# A nanobody against the strands and loops of a ricin-type domain

The surface covered by this nanobody belongs to a RICIN domain-containing protein from Betaproteobacteria. Its strands present a patch of isoleucine and valine side chains, bordered by an aspartate, a glutamine and a glycine-rich loop. All structures and binding outcomes described here were computational estimates, and none was measured.

Target sequence: MNRIRKPFIAALITLASATAMADTFQTRWEEVTEPLTVNGNSQFTIEDTGEGFIRIKEKFSNNYLNIETGSLKSTNITPGWHSAQWKVIQTGDGWIRLQNRWKPNQYLHVETGSAKAGPIESGWFSAQWKIIK

Starting nanobody: EVQLVESGGGLVQAGGSLRLSCAASGSTLSNYWMRWYRQAPGKQRELVASIILGFIKNYVDSVKGRFTISRDNAENTLYLQMNSLKPEDTAVYYCWDGNTFNGDDYYWGQGTQVTVSS

This is the structural model for those sequences.
């Protein structure tokens, strides 16, 4: 059922998506060298919601990082879901934190070695990120 | 208090180009989140382009490939380069500077008119 490819249309979409919009997220915690990975995906695009929040979309799918079910997942969403919207908070020294709009006590982190959203302590480098192109 | 001042608007024929500038008085423009909006007569103000953290750029579909948002830290200026202008791009263009550092503080410019004649 999902066998039809529109190569011309797909190439146009890929060119538009690939121009400065494909990003990886590198944690400040030096013991974790892999970029942010959720469901095996580490390449994302960032969408401006127009409301002071971003959405974080997988580069090659319509899945978004969200906590709608209580834990961090990358799934299809309804655009109004606050659980899929994140506030960018600067640390002031070149790193950012990503705070969930729905549950503002939850931040994106890798403190346990894998990607999660949850409460953090201010000193956690695992919750501090740079976005790399 | 920060005041944003847009410039570079004017009358241009379809197919032409303009570069809008936005500068702050009394402060430094944020490098966190900046946007251009536009408002045509009788219409709601709409997002045109945004730049986050100085390099993450987003555009509304109708201007992709024609408009480029950029930020010059040395000149403390936000730009919107507008190429291949169409009559439907006619609007007052506003810059917006958002402070995302734990607050909802943001600043609007006064606007600059862009008129594209056919």

Residues were numbered sequentially along each chain, without an antibody numbering scheme. In the starting model, the binder's Trp33, Arg35, Ser50 and Asn58 converged on target Asp48, while its Leu53, Phe55 and Ile56 covered the hydrophobic patch. Each mutant was built from the running best, initially this design, and compared with it.

## CDR3 and the contacts around target Asp48

The first mutant changed Thr100 to Tyr in CDR3. Its predicted binding strength was lower than that of the running best. The threonine had hydrogen-bonded to the backbone of target Val88, whereas the mutant could not be placed reliably on the target. A tyrosine holds its hydroxyl much farther from the main chain, so it may have been unable to reproduce that bond.

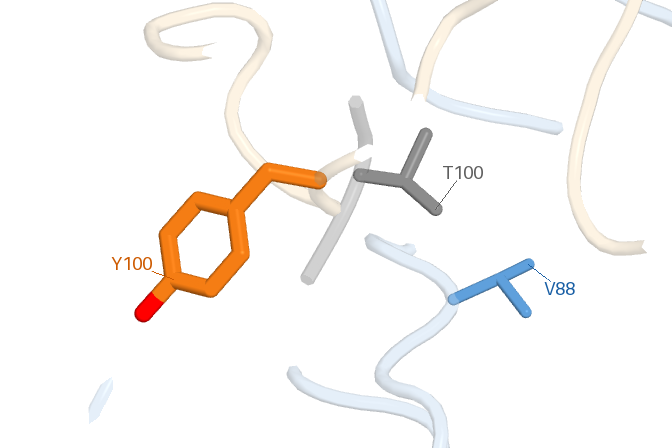
Thr100 to Tyr beside target Val88, with the old side chain in gray, the new one in orange and target residues in blue. In every panel, a dashed line is a polar contact in that particular model; a bond that most other predictions lack is treated as absent in the text.

The next mutant combined Ser50 to Lys and Lys57 to Trp in CDR2 with Thr100 to Phe. The predicted outlook for binding was strongly negative. Ser50 had hydrogen-bonded to target Asp48, Lys57 had made no steady contact, and the mutant had no dependable pose. Although lysine complements aspartate in charge, it may have been too long for a site suited to serine. Phenylalanine also removed the hydroxyl at position 100, so no single edit could be blamed.

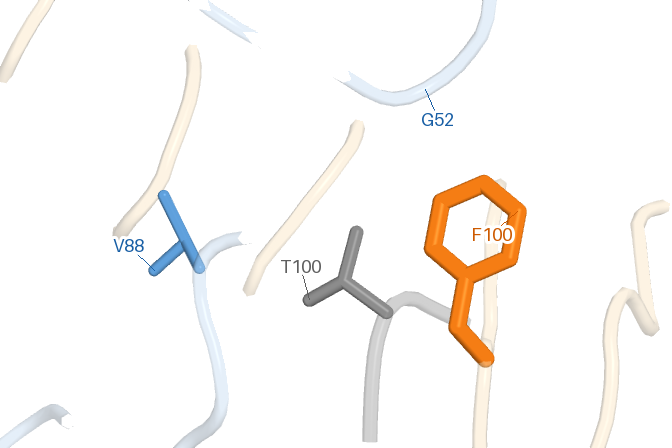
Thr100 to Phe near target Gly52 and Val88, with the mutant laid onto the earlier pose.

Ser50 to Tyr was then tried with Lys57 to Ile and, in CDR3, Asn102 to Val. Against the target, this mutant was predicted to perform worse than the running best. Its placement was uncertain. Of the replaced residues, only Ser50 had made a steady contact, which suggested, without proving, that a bulky group fitted poorly beside target Asp48.

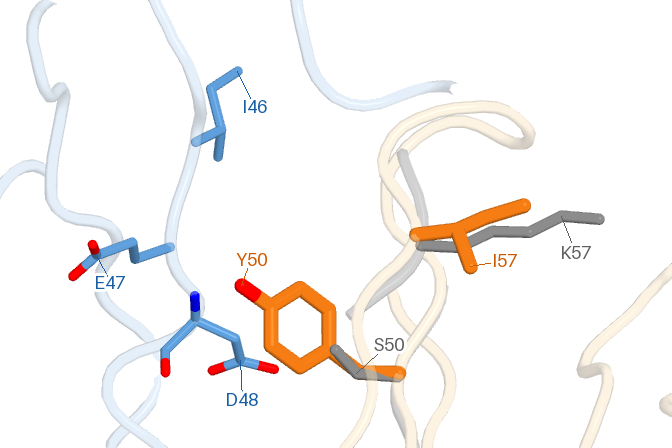
Ser50 to Tyr and Lys57 to Ile near target Ile46, Glu47 and Asp48, with the mutant laid onto the earlier pose.

A single edit in CDR1 changed Trp33 to Tyr. Modelled binding seemed weaker than for the running best. Tryptophan had donated a hydrogen bond to target Asp48 and rested against target Gly52, Phe53 and Ile54, but no convincing pose emerged with tyrosine. The smaller ring probably could not provide the same coverage while keeping its donor in place.

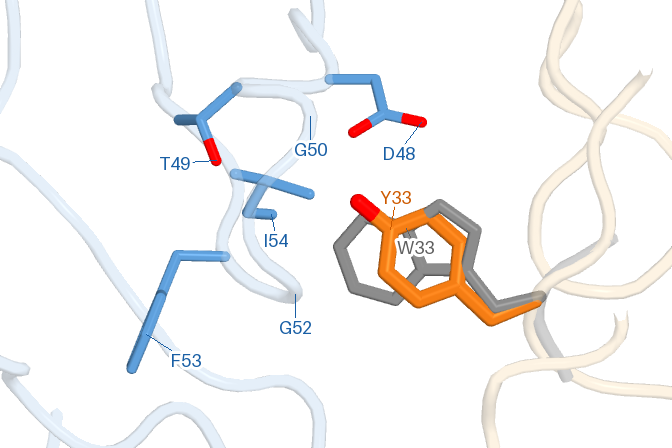
Trp33 to Tyr near target Asp48, Gly52, Phe53 and Ile54, with the mutant laid onto the earlier pose.

## CDR2 and the target's terminal lysine

Another mutant combined Asn31 to Asp in CDR1, Phe55 to Asp in CDR2 and Thr100 to Tyr. Its predicted binding outlook was positive, and it became the running best with all three edits. Phe55 had lain against target Ile131 and Lys133, and Asp55 kept only the lysine contact. Position 31 made no steady contact in either form, while Tyr100 exchanged the bond to target Val88 for a glancing touch on target Gln90. The binder's Arg35 lost its hydrogen bond to the backbone of target Gly50, and its Leu53 lost contact with Gln90.

These losses did not explain the gain. An acidic residue near Lys133 may have been favorable, although no salt bridge was seen. Since Thr100 to Tyr had been unfavorable alone, its companions presumably offset or altered its effect.

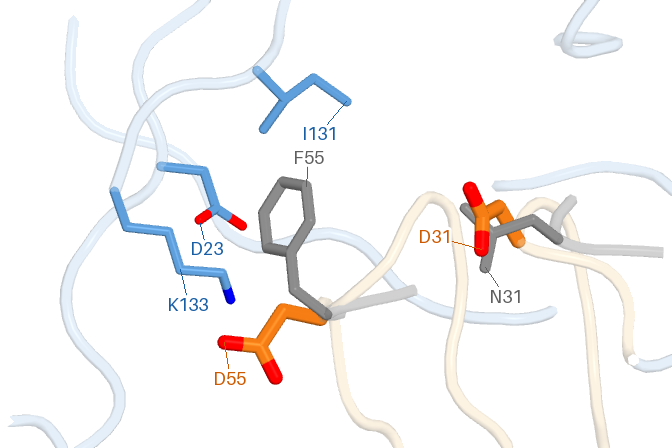
Phe55 to Asp and Asn31 to Asp, shown with target Asp23, Ile131 and Lys133.

Within CDR2, the next mutant changed Ser50 to Ala, Leu53 to Asp and Asn58 to Ser. It was computed to perform far worse than the running best. Ser50 had bonded to target Asp48, Leu53 had touched target Ile96, and Asn58 had bonded to the backbone of target Ile46 and Asp48. No reliable complex was obtained. Removing a hydroxyl, bringing a charge to a hydrophobic patch and shortening residue 58 could each have contributed.

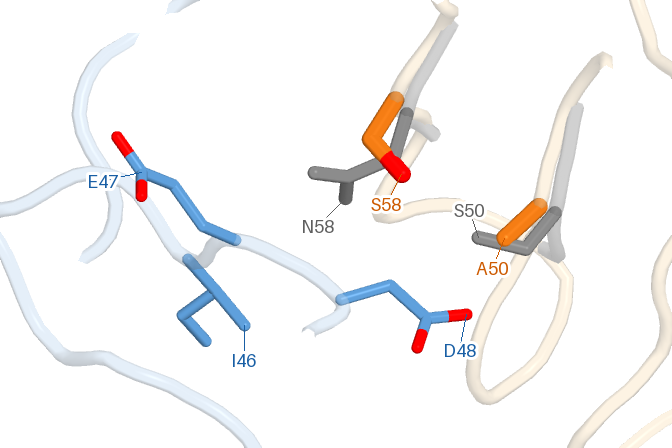
Asn58 to Ser and Ser50 to Ala near target Ile46, Glu47 and Asp48, with the mutant laid onto the earlier pose.

## The target's aspartate and the neighboring hydrophobic patch

Trp33 to Phe was combined with Asp55 to Glu and Asn58 to Phe. Predicted binding strength fell far below that of the running best. The mutant's position on the target was unresolved. Neither phenylalanine could donate the side-chain hydrogen bonds available to its predecessor around target Asp48, a plausible cost. Glutamate preserved the charge near target Lys133 but extended its reach, with an effect that could not be separated from the others.

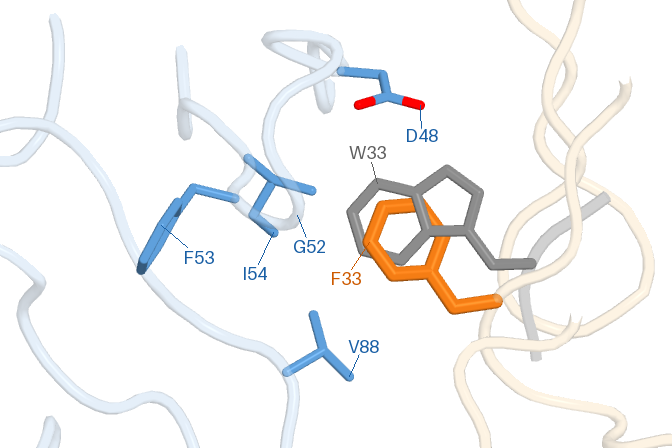
Trp33 to Phe among target Asp48, Gly52, Phe53, Ile54 and Val88.

Trp33 to Tyr was next tested alone on the current running best. The computed outlook for binding was strongly negative. Once more, the indole's bond to target Asp48 and its contacts with target Gly52, Phe53 and Ile54 gave way to an uncertain pose. The same direction in two backgrounds suggested a need for tryptophan's particular shape.

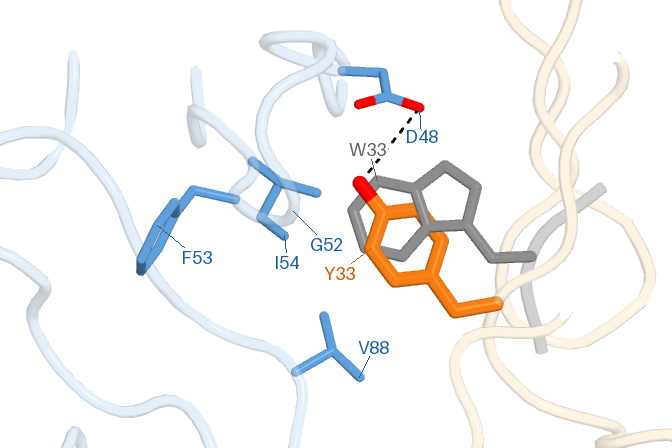
Trp33 to Tyr among target Asp48, Gly52, Phe53, Ile54 and Val88.

The following mutant changed only Leu53 to Phe. In the prediction it performed worse against the target than the running best. Leucine had touched target Ile96, and phenylalanine reached target Val88 and Ile131 as well, but the binder shifted. The rigid ring may have gained those contacts at the expense of the fit elsewhere.

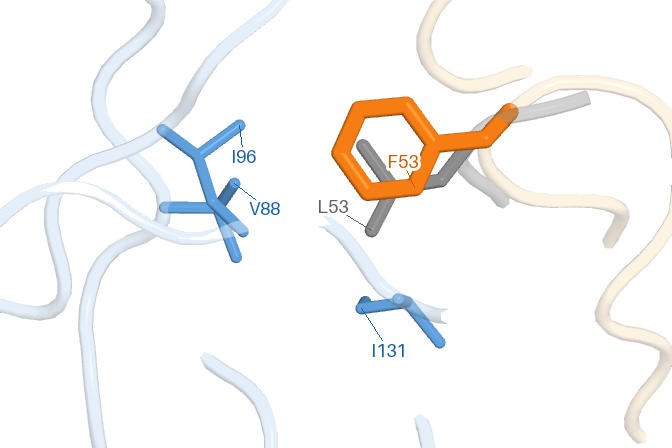
Leu53 to Phe beside target Val88, Ile96 and Ile131, with the old binder laid onto the new pose.

Another single edit changed Asn58 to Tyr. Predicted binding strength was higher, and this mutant became the running best. Tyrosine gave up the hydrogen bonds to the backbone of target Ile46 and Asp48 but still lay against target Glu47 and Asp48, while the binder's Leu53 regained contact with target Gln90. A broad ring with a polar tip may have covered this acidic strand better. Evidently the asparagine's bonds were dispensable in the model.

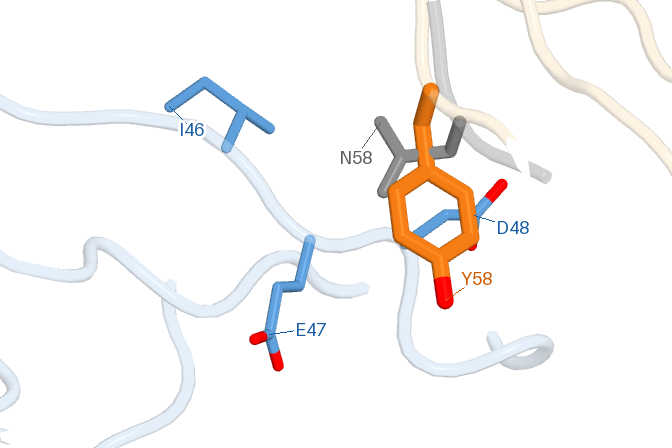
Asn58 to Tyr beside target Ile46, Glu47 and Asp48.

Leu53 to Gly, Asp55 to Trp and Lys57 to Tyr were then introduced together. The modelled binding outlook was strongly negative. Leu53 had by now covered target Val88, Gln90 and Ile96, whereas glycine only brushed Gln90. Trp55 met target Gly94 and Lys130 in place of a backbone hydrogen bond with target Lys133, and position 57 remained marginal. The pose shifted, with the binder's Ile52 gaining contact with Val88 and its Tyr32 losing it. Removing the leucine while adding bulk nearby probably unseated the loop.

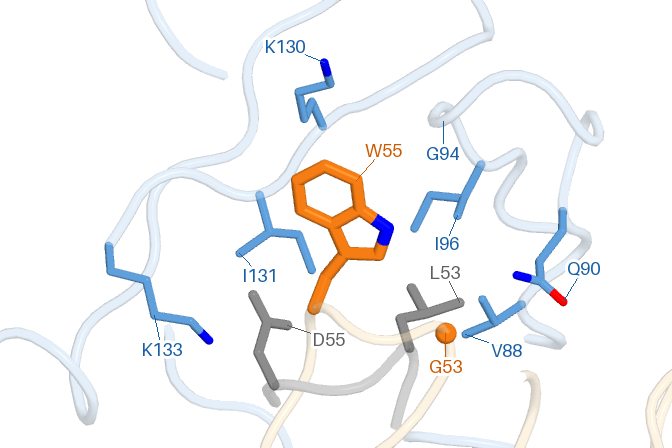
Asp55 to Trp and Leu53 to Gly, shown with target Val88, Gln90, Gly94, Ile96, Lys130 and Lys133.

## CDR1 and CDR2 across the target's strands

The next mutant changed Met34 to Leu in CDR1. It was predicted to perform better against the target and became the running best. Neither residue made a steady target contact, so the interface offered no direct explanation. This position usually points into a nanobody's core, where leucine might have steadied the neighboring Trp33 and Arg35.

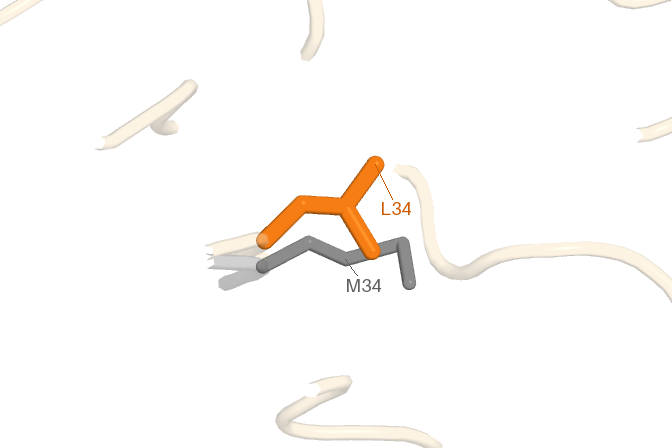
Met34 to Leu, with no target residue close enough to be drawn.

Also in CDR1, Leu29 to Phe was combined with Tyr32 to Leu and Trp33 to Tyr. Computed binding strength was much lower than for the running best. Position 29 stayed out of steady contact. Leu32 touched target Val88 and Gln90 but lacked tyrosine's hydrogen bond to the Val88 backbone. Tyr33 still met target Asp48 and Ile54, yet lost the bond to Asp48 and the contacts with target Gly52 and Phe53.

In CDR3, Phe101 also lost target Gln90 and Gly92, and Asn102 lost its bond to the Gln90 backbone. Given the earlier single mutants, replacing Trp33 probably accounted for part of the decline.

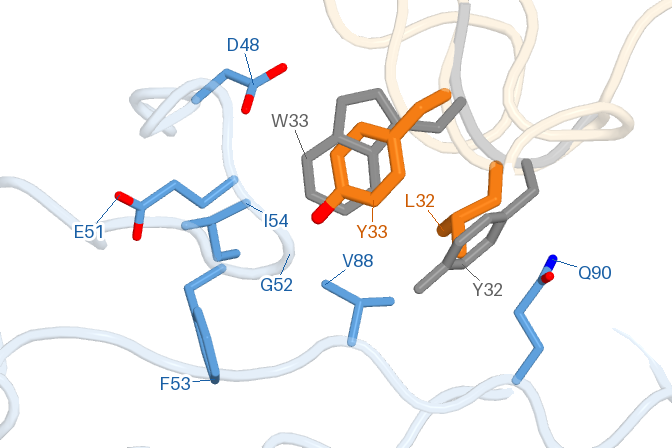
Trp33 to Tyr and Tyr32 to Leu, shown with target Asp48, Gly52, Phe53, Ile54, Val88 and Gln90.

A further mutant changed Asp55 to Tyr, Tyr58 to Lys and Tyr100 to Asn. Its predicted binding outlook was strongly negative. Asp55 had engaged target Lys133, Tyr58 had covered target Glu47 and Asp48, and Tyr100 had made no steady contact. The mutant yielded no trustworthy pose. Any attraction between the new lysine and the acidic strand was apparently insufficient to offset the combined changes.

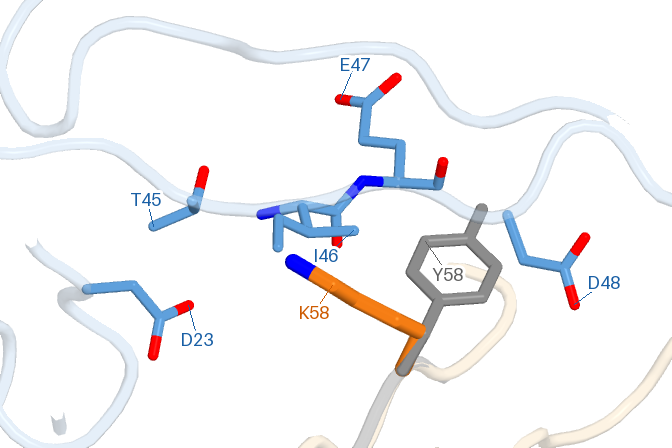
Tyr58 to Lys near target Ile46, Glu47 and Asp48, with the mutant laid onto the earlier pose.

Tyr32 to Val was tried with Leu53 to Asn and Ile56 to Val. This mutant was predicted to perform far worse than the running best. Val32 touched target Gln90 and Ile96 but made no bond to target Val88. Asn53 left leucine's site to hydrogen-bond with the backbone of target Ile131, and Val56 added target Asp23 and Lys133 to its contacts with target Ile46 and Ile131.

Elsewhere in the binder, Ser30 bonded to Gln90, Leu47 reached target Gly50, and Trp33 gained Val88 but lost its packing against target Asp48. Phe101 lost Gln90 and target Gly92. The new contacts apparently did not compensate for those displaced.

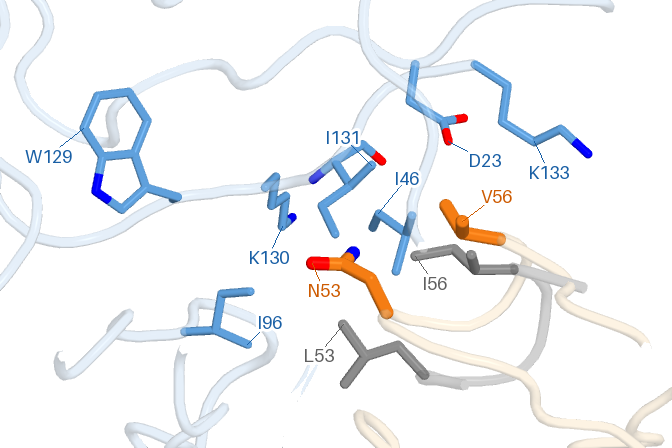
Leu53 to Asn and Ile56 to Val, shown with target Asp23, Ile46, Ile96, Ile131 and Lys133.

## What the target favored in a binder

The best design overall carried Asn31 to Asp, Met34 to Leu, Phe55 to Asp, Asn58 to Tyr and Thr100 to Tyr. Its interface was modelled with confidence, and its predicted binding was far better than that of the starting nanobody.

Final nanobody: EVQLVESGGGLVQAGGSLRLSCAASGSTLSDYWLRWYRQAPGKQRELVASIILGDIKYYVDSVKGRFTISRDNAENTLYLQMNSLKPEDTAVYYCWDGNYFNGDDYYWGQGTQVTVSS

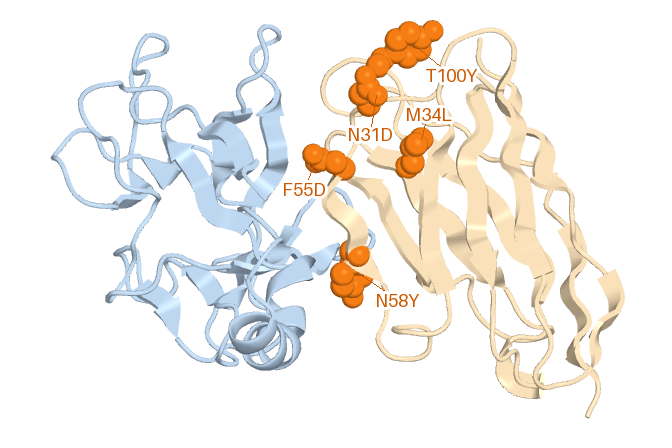
The whole final complex, with the target in pale blue, the binder in pale orange and side chains that differ from the start as orange spheres.

The predictions favored a close fit around target Asp48, with the binder's Trp33 and small Ser50 as hydrogen-bond donors, Arg35 as a salt-bridge partner and framework Leu47 alongside. Tyrosine was preferred to asparagine at binder position 58, over target Glu47 and Asp48. Leucine was preferred to methionine at position 34, apparently for an indirect reason.

On the hydrophobic patch, the models favored medium-sized aliphatic side chains, with binder Leu53 against target Val88, Gln90 and Ile96, and binder Ile56 against target Ile46 and Ile131. The binder's Tyr32, Phe101 and Asn102 held the region around Gln90 through aromatic contacts and hydrogen bonds to the target backbone. Its Asp55 lay beside target Lys133, although that edit's benefit was never isolated.

The clearest edits to avoid, according to the predictions, were replacing Trp33 and enlarging Leu53 to phenylalanine. Bulk at binder position 50, and glycine or polar residues at position 53, were also disfavored, though only in combination with other edits. Additional contacts were a poor guide to predicted binding when they came with a shifted pose or the loss of these central interactions.